The target is the helix-turn-helix domain of a resolvase from Actinopolyspora.

Target sequence: MEDAEAARGKLTDLARERTAVEQQLDELWERTRRTIREADGAGLNRREIAALARVSPQTVYKALGRGEQ

Starting binder sequence: SEQEEEEDDDLLAEDAKQFEKKRDAFSKIEDRYEKAIKEIEAAAKKGDDKDELEALKKEAKKQLADFKASEAKKFKEIYGDAAAAKSQ

This is the structural model for those sequences.
């Protein structure tokens, strides 16, 4: 009874924290995609953008809407 | 423009650091799930409420598996398959 109550509490805390971290990552990614688009507009080439963001060039293409089929 | 280029360089580099911090945060939550599962398992061996504790262990394992799948999907979108695999 007491052990089960403690376990439920820990799982409740973990659910809240995992949801928060998932949301924080989504928000960060949206910001980074916006910055990628701005960098492209400013004249940075794809490989330069990928190196700065530490992502693959394919990821940059997707953020820019290029190469979509 | 050169000014926009320099600002974008700094922002991308900062975001790359933040992504690594988020990857670490995911790993820490996974570790806490693993610890909770072991504690539930140990408690189930000791005594009362074994059925409820076993059910909570099963739920925790499911939540951890779902969380790992969510992590893999999110970092695959950001880094591609090879880079996402490295984080694990």
């Amino acid at each position: 009874m007491e052990d089960a109550e403690a376990a439920r509490g820990k799982l409740t805390d973990l659910a809240r924290e995992r949801t928060a971290v998932e949301q924080q990552l989504d928000e960060l990614w949206e910001r980074t995609r916006r910055t990628i688009r701005e960098a492209d507009g400013a004249g940075l080439n794809r490989r330069e953008i990928a190196a700065l963001a530490r992502v693959s060039p394919q990821t940059v293409y997707k953020a820019l809407g290029r190469g979509e089929q | 423009s050169e000014q926009e280029e320099e600002e974008d360089d700094d922002l991308l580099a900062e975001d790359a650091k933040q992504f690594e911090k988020k990857r670490d945060a995911f790993s820490k939550i996974e570790d806490r799930y693993e610890k909770a599962i072991k504690e539930i398992e140990a408690a189930a061996k000791k005594g009362d409420d074994k059925d409820e504790l076993e059910a909570l262990k099963k739920e925790a394992k499911k939540q951890l598996a779902d969380f790992k799948a969510s992590e893999a999907k999110k970092f695959k979108e950001i880094y591609g398959d090879a880079a996402a695999a490295k984080s694990q």

Every structure and binding effect described here is a computed prediction, and none has been measured.

## Step 1: A13K/F67T

Binder A13 only grazes target L52, while binder F67 rests against target R18 and E22. What happens with A13K/F67T?

Predicted affinity stays about the same, so we keep the starting design. K13 now lies against target L52, while T67 keeps target R18 but loses E22. A gain and a loss may be cancelling.

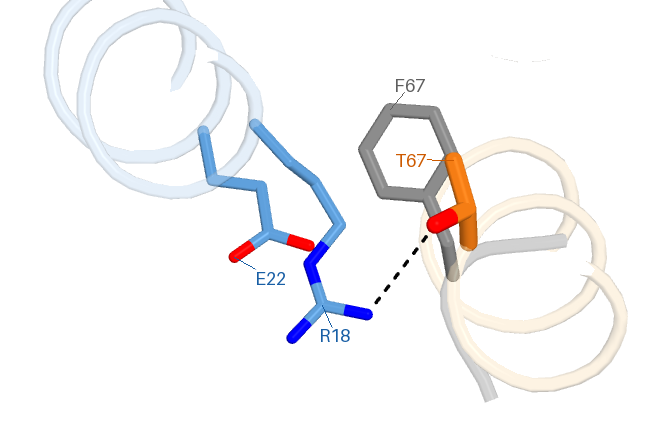
F67T beside target R18 and E22, with the old side chain in gray, the new one in orange and target residues in blue. Throughout, dashed lines are the polar contacts of just the one model drawn; the text goes by what most predictions agree on, which may be fewer bonds.

## Step 2: A13K/F19L

Binder F19 sits among target L25, L28, W29 and T32, and binder A13 is still at the fringe of target L52. How does A13K/F19L fare?

It is a better predicted binder and becomes the best design so far. K13 meets target L52, and L19 keeps its target neighbors except L25. Nearby, binder L12 gains target I49, and binder D15 hydrogen-bonds to target T35, though other contacts lapse. The smaller leucine may let the first helix settle differently, but neither change is tested alone.

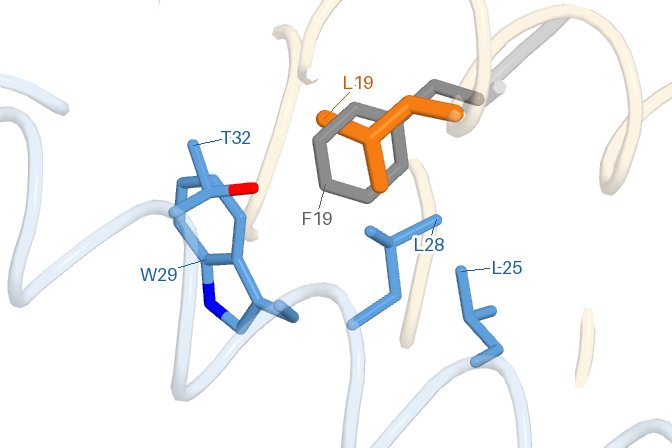
F19L among target L25, L28, W29 and T32.

## Step 3: Y33E/K74N

Binder Y33 touches target L14 and hydrogen-bonds to R18. Binder K74 lies along target E22 and L25 and forms a salt bridge with D26. What should we expect from Y33E/K74N?

The calculation has no clear preference, and neither change is kept. E33 retains target L14 and pairs with R18, while N74 holds only target L25. The new salt bridge may make up for the lost one.

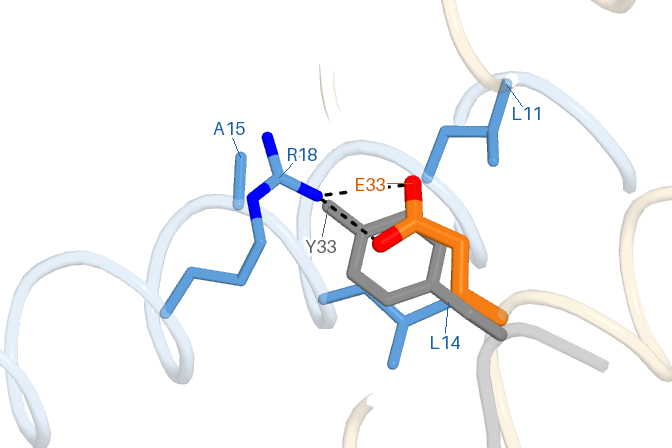
Y33E with target L11, L14, A15 and R18.

## Step 4: E5Y/I78M

Binder E5 contacts target A42 and L44. Binder I78 leans on target W29 and makes a backbone hydrogen bond to T59. Does E5Y/I78M help or hurt?

Predicted affinity decreases, and the pair is dropped. Y5 finds no lasting partner, whereas M78 keeps the old contacts and adds target L25. That suggests the cost lies at position 5, although methionine's greater flexibility could also contribute.

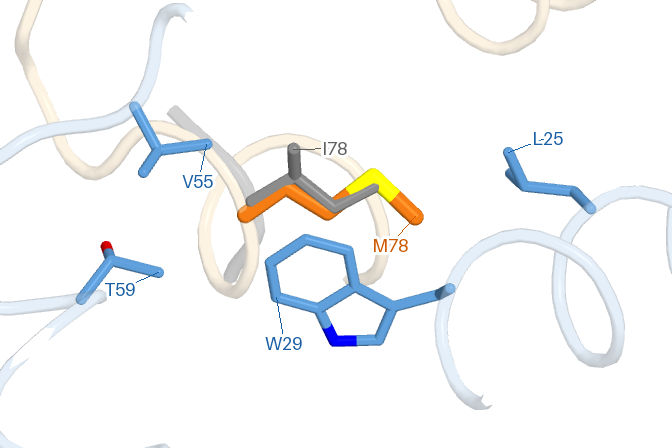
I78M with target L25, W29, V55 and T59.

## Step 5: E39D/I78L

Binder E39 forms a salt bridge with target K10, and binder I78 engages target W29 and T59. What comes of the chemically conservative pair E39D/I78L?

This is a poorer predicted binder, so it is set aside. Both new residues keep their partners, yet binder L19 loses target W29 and T32. Small differences in length or branching may disturb nearby packing, though we cannot tell which change is responsible.

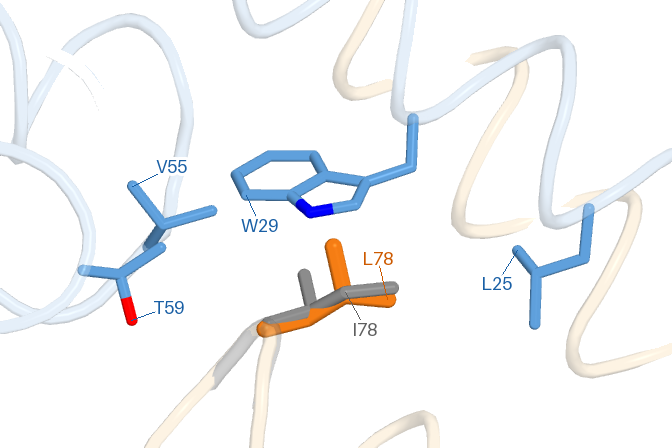
I78L with target L25, W29, V55 and T59.

## Step 6: E39W/E77R

Binder E39 pairs with target K10, and binder E77 hydrogen-bonds to target W29. What if both acids go, in E39W/E77R?

The model finds binding about as likely as before, and the best design so far stands. W39 spreads over target D3, A6, A7 and K10, and R77 forms a salt bridge with target D26. These interactions may merely replace the ones given up.

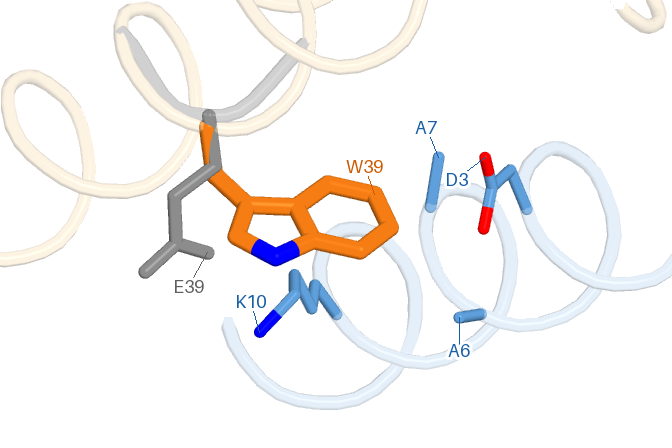
E39W beside target D3, A6, A7 and K10.

## Step 7: D49E/L53F

In the binder's loop, D49 hydrogen-bonds to the backbone of target M1, and nearby binder L53 touches target D3 and A4. How do the larger side chains of D49E/L53F do?

Predicted affinity hardly moves, and the pair is left behind. E49 bonds to the backbone of target A4 instead, and F53 has the same partners as leucine. This end of the target seems to accept several arrangements.

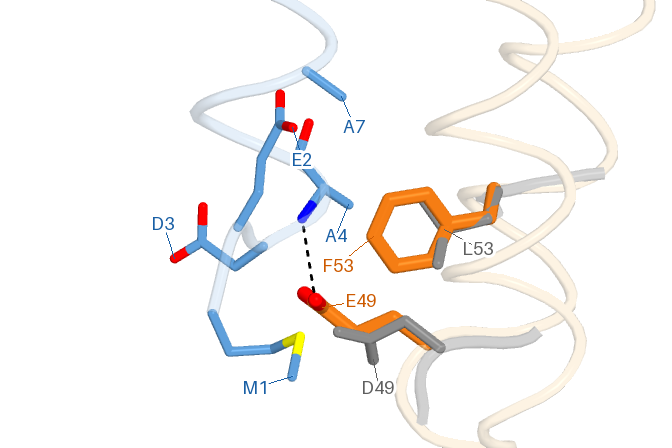
D49E/L53F with target M1, E2, D3, A4 and A7.

## Step 8: E20P/K74L

Binder E20 brushes target R54, while binder K74 contacts target E22, L25 and D26. Where does E20P/K74L take us?

It is disfavored by the calculation and discarded. P20 has no stable contact, and L74 keeps only target L25. Step 3 tolerated the same losses at position 74, albeit with a new salt bridge elsewhere, so suspicion falls on proline, which interrupts a helix's backbone hydrogen bonding. Consistent with that, binder D15 loses its bond to target T35, and binder L19 leaves target T32.

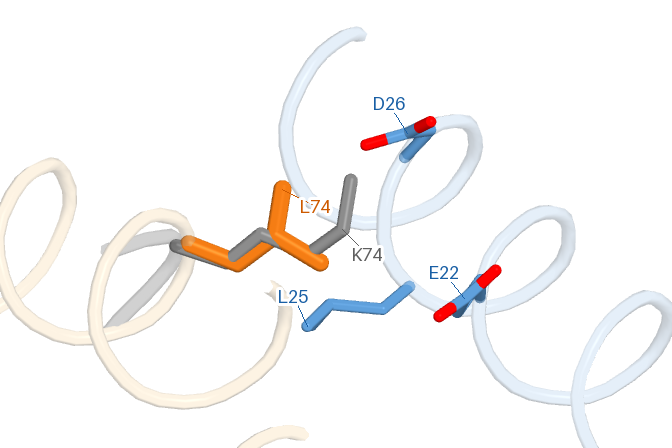
K74L beside target E22, L25 and D26.

## Step 9: I29R/L53M

Binder I29 lies against target R18 and V21, and binder L53 against target D3 and A4. What does I29R/L53M do?

The result is a comparable predicted binder and is not adopted. M53 keeps leucine's partners, while R29 only skims target E17. Binder Y33 and Q63 lose their hydrogen bonds to target R18, which suggests those bonds are dispensable.

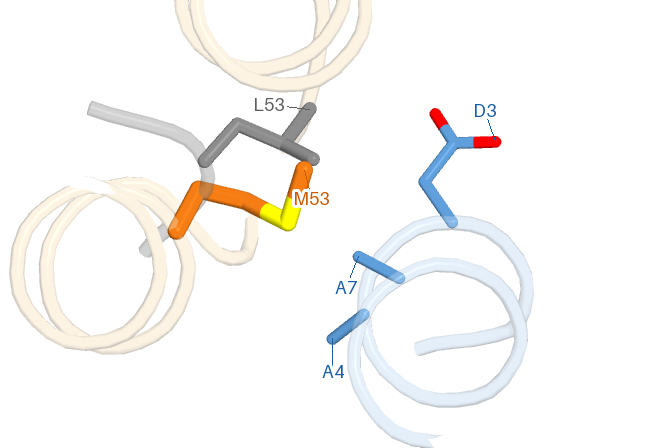
L53M beside target D3, A4 and A7.

## Step 10: D8P/R32D

Binder D8 touches target A39 and sits near the similarly charged E38. Binder R32 touches target L14 and forms a salt bridge with E17. How does D8P/R32D come out?

Predicted affinity is essentially unchanged, and neither change stays. P8 keeps target A39 without the repulsion, while D32 keeps target L14 but puts an acid beside E17. The effects may offset each other, and proline may be easier to accommodate nearer the start of a helix.

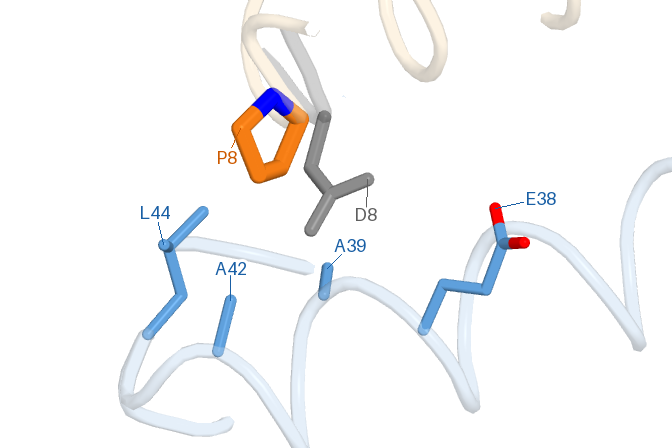
D8P with target E38, A39, A42 and L44.

## Step 11: L12T/D15T

Binder L12 nestles among target T35, I36, I49 and L52. Binder D15 pairs with target R31, touches T32 and hydrogen-bonds to T35. What follows from L12T/D15T?

Predicted affinity decreases sharply, and the pair is rejected. T12 reaches only target L52 and A53, and T15 only target T32. Threonine probably lacks both the nonpolar bulk that position 12 needs and the charge that position 15 needs, though their shares of the loss are unknown.

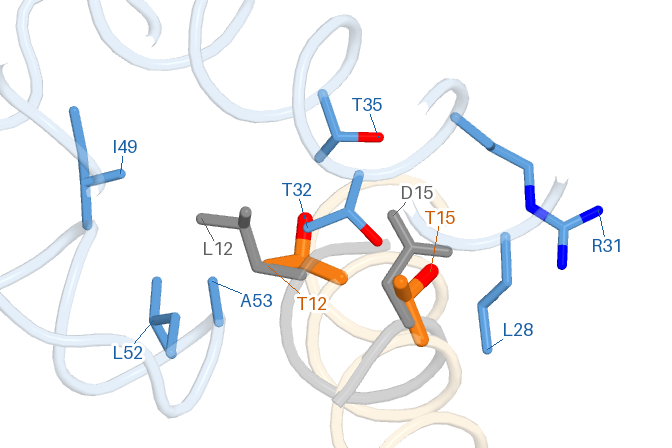
L12T/D15T with target L28, R31, T32, T35, I49, L52 and A53.

## Step 12: D49N/Y79F

Binder D49 bonds to the backbone of target M1, and binder Y79 rests on target R54 and V55. What is the effect of removing a charge and a hydroxyl with D49N/Y79F?

The calculation rates it about level, so the best design so far remains. N49 makes only glancing contact with target E2 and A4, as F79 does with target R54, V55, S56 and T59. The original contacts may contribute little.

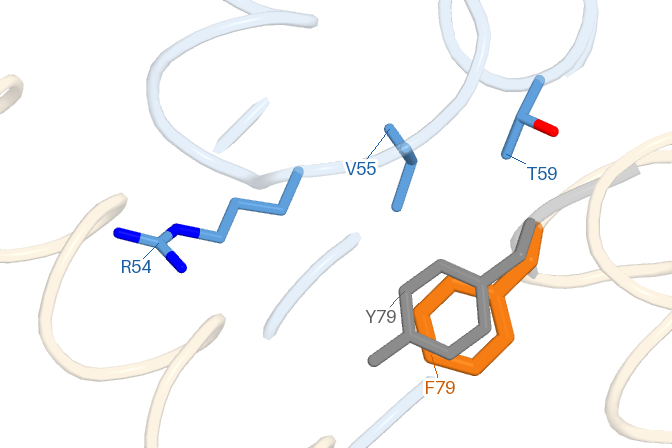
Y79F beside target R54, V55 and T59.

## Step 13: E20L/A43G

Binder E20 is just within reach of target R54, and binder A43 touches target D3. Does E20L/A43G matter?

Predicted affinity is much the same, and the pair is not kept. Neither new residue holds a steady contact with the target. Since the glutamate appears expendable, proline looks a likelier cause of the decline in step 8 than the loss of E20.

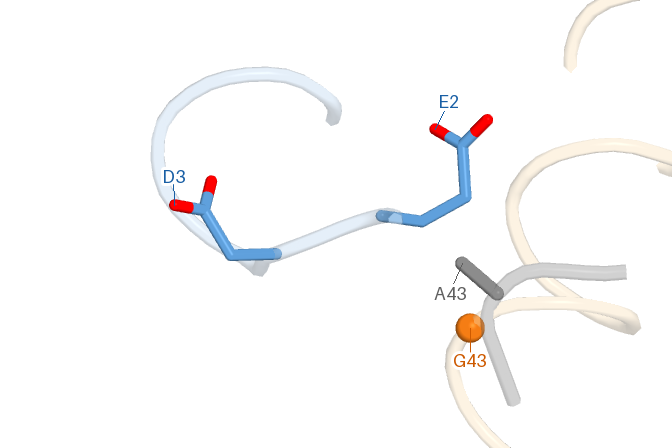
A43G beside target E2 and D3.

## Step 14: A16G/I29L

Binder A16 sits against target A53 and R54, and binder I29 against target R18 and V21. What would you guess for A16G/I29L?

It is more likely to bind, by the model, and becomes the best design so far. G16 only grazes alanine's partners, and L29 keeps target R18 while trading V21 for E17. Binder F67 picks up target V21, and binder K22 lies closer along target Q24, while binder Y33 and Q63 lose their bonds to target R18. The helices may seat better, but the contacts do not clearly explain the gain or single out either change.

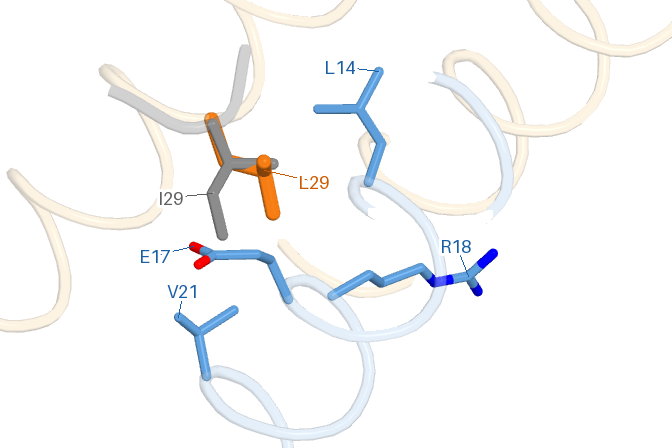
I29L with target L14, E17, R18 and V21.

## Step 15: Q18M/F26E

Binder Q18 touches target L28, and binder F26 covers target V21, E22 and L25. How does the complex respond to Q18M/F26E?

This is a far poorer predicted binder and is dropped. M18 reaches target L28 and W29, but E26 scarcely meets target L25, and the binder shifts position. The likeliest reason is that an acid replaces a ring on a nonpolar patch beside the target's acidic E22, although M18 cannot be cleared.

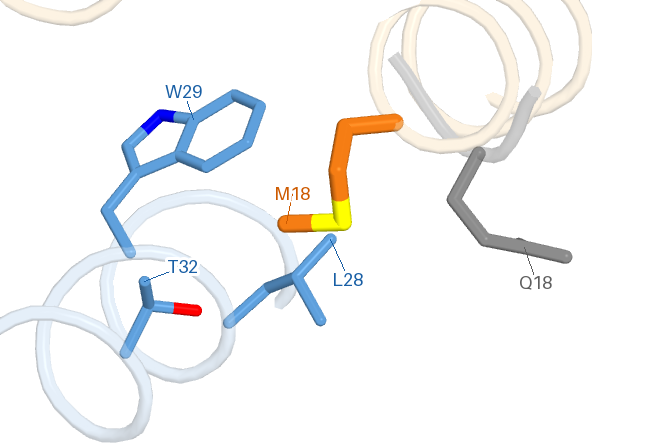
Q18M with target L28, W29 and T32, the old binder overlaid on the new pose.

## Step 16: A25K/Y33W

Binder A25 has no regular partner, and binder Y33 now touches only target L14. What does the added bulk of A25K/Y33W bring?

It is neither favored nor disfavored by the calculation, and is not carried on. K25 brushes target Q24, and W33 spans target L14, A15 and R18. Losses elsewhere, including binder F67's contact with target V21, may balance the broader ring.

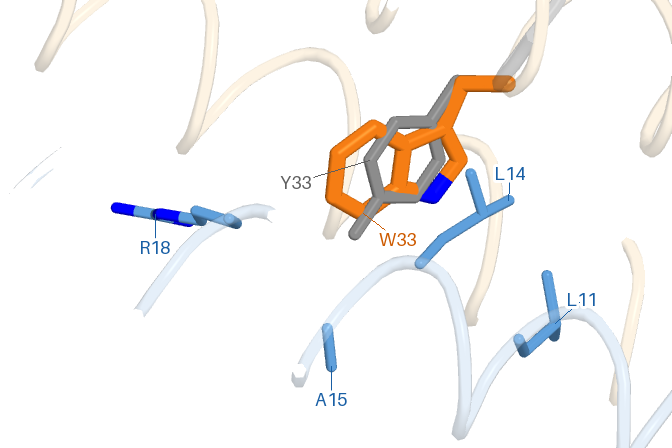
Y33W with target L11, L14, A15 and R18.

## Step 17: K22I/Y33W

Binder K22 hydrogen-bonds to target Q24 and lies along L25, while binder Y33 meets target L14. What about K22I/Y33W?

Predicted affinity again holds level, and the best design so far stays. I22 contacts target Q24, L25 and L28 without the hydrogen bond, and W33 again adds target A15 and R18. Binder F67 loses target V21 and E22, so contact seems to be redistributed with little net benefit.

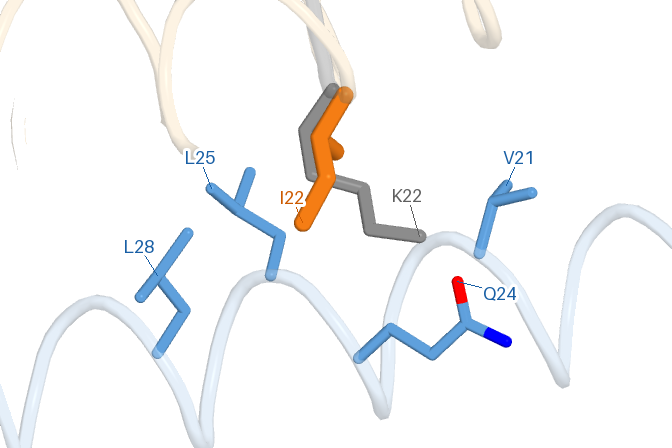
K22I with target V21, Q24, L25 and L28.

## Step 18: K17V/F67Y

Binder K17 lightly contacts target R54, and binder F67 lies across target R18, V21 and E22. Which way does K17V/F67Y go?

By the model it is less likely to bind, and it is not kept. V17 has no steady partner, and Y67 retains only target R18. Threonine kept only that same partner in step 1 without a net penalty, so lost contact is an incomplete explanation. The added hydroxyl may fit poorly, or valine may weaken the helix.

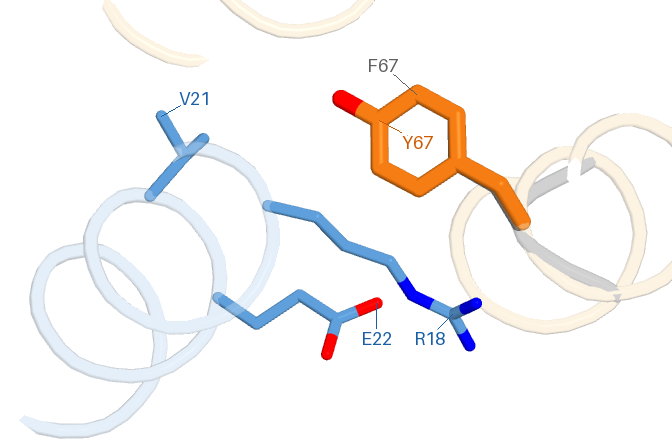
F67Y beside target R18, V21 and E22.

## What the predictions favor

The overall best design comes from step 14. It carries A13K/A16G/F19L/I29L and is a better predicted binder than the start, with a confidently modelled interface.

Final binder sequence: SEQEEEEDDDLLKEDGKQLEKKRDAFSKLEDRYEKAIKEIEAAAKKGDDKDELEALKKEAKKQLADFKASEAKKFKEIYGDAAAAKSQ

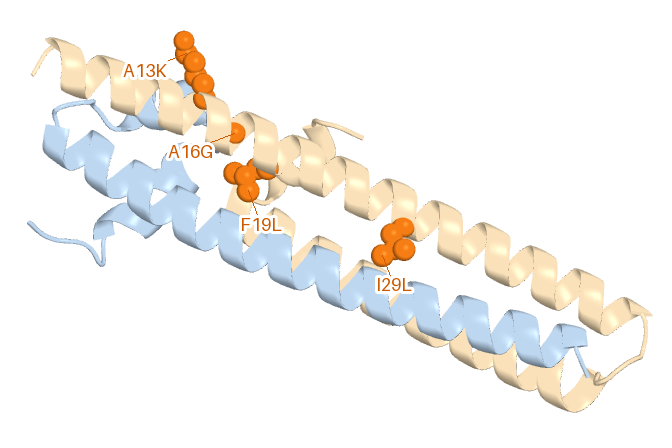
The final complex, with the target in pale blue, the binder in pale orange and side chains that differ from the start as orange spheres.

The predictions favor a binder that lays nonpolar side chains along the target's helices. Leucine at binder position 12 fits among target I36, I49 and L52, leucine at 19 meets target L28 and W29, and phenylalanine at 26 covers target V21 and L25. Aspartate at 15 complements target R31 and T35. From the binder's second helix, F67 adds cover for target V21, and I78 for target L25 and W29.

The gains come as pairs, binder K13 with L19 and G16 with L29, so each pair is best kept together. Binder positions 33, 43, 49 and 53 appear permissive, and larger rings at 33 or 53 bring no evident predicted benefit.

The calculation most strongly disfavors the pairs that put threonine at 12 and 15 or an acid at 26. With less certainty about which change is at fault, it also argues against proline at 20 in the middle of the first helix, tyrosine at 5 or 67, and replacing the isoleucine at 78.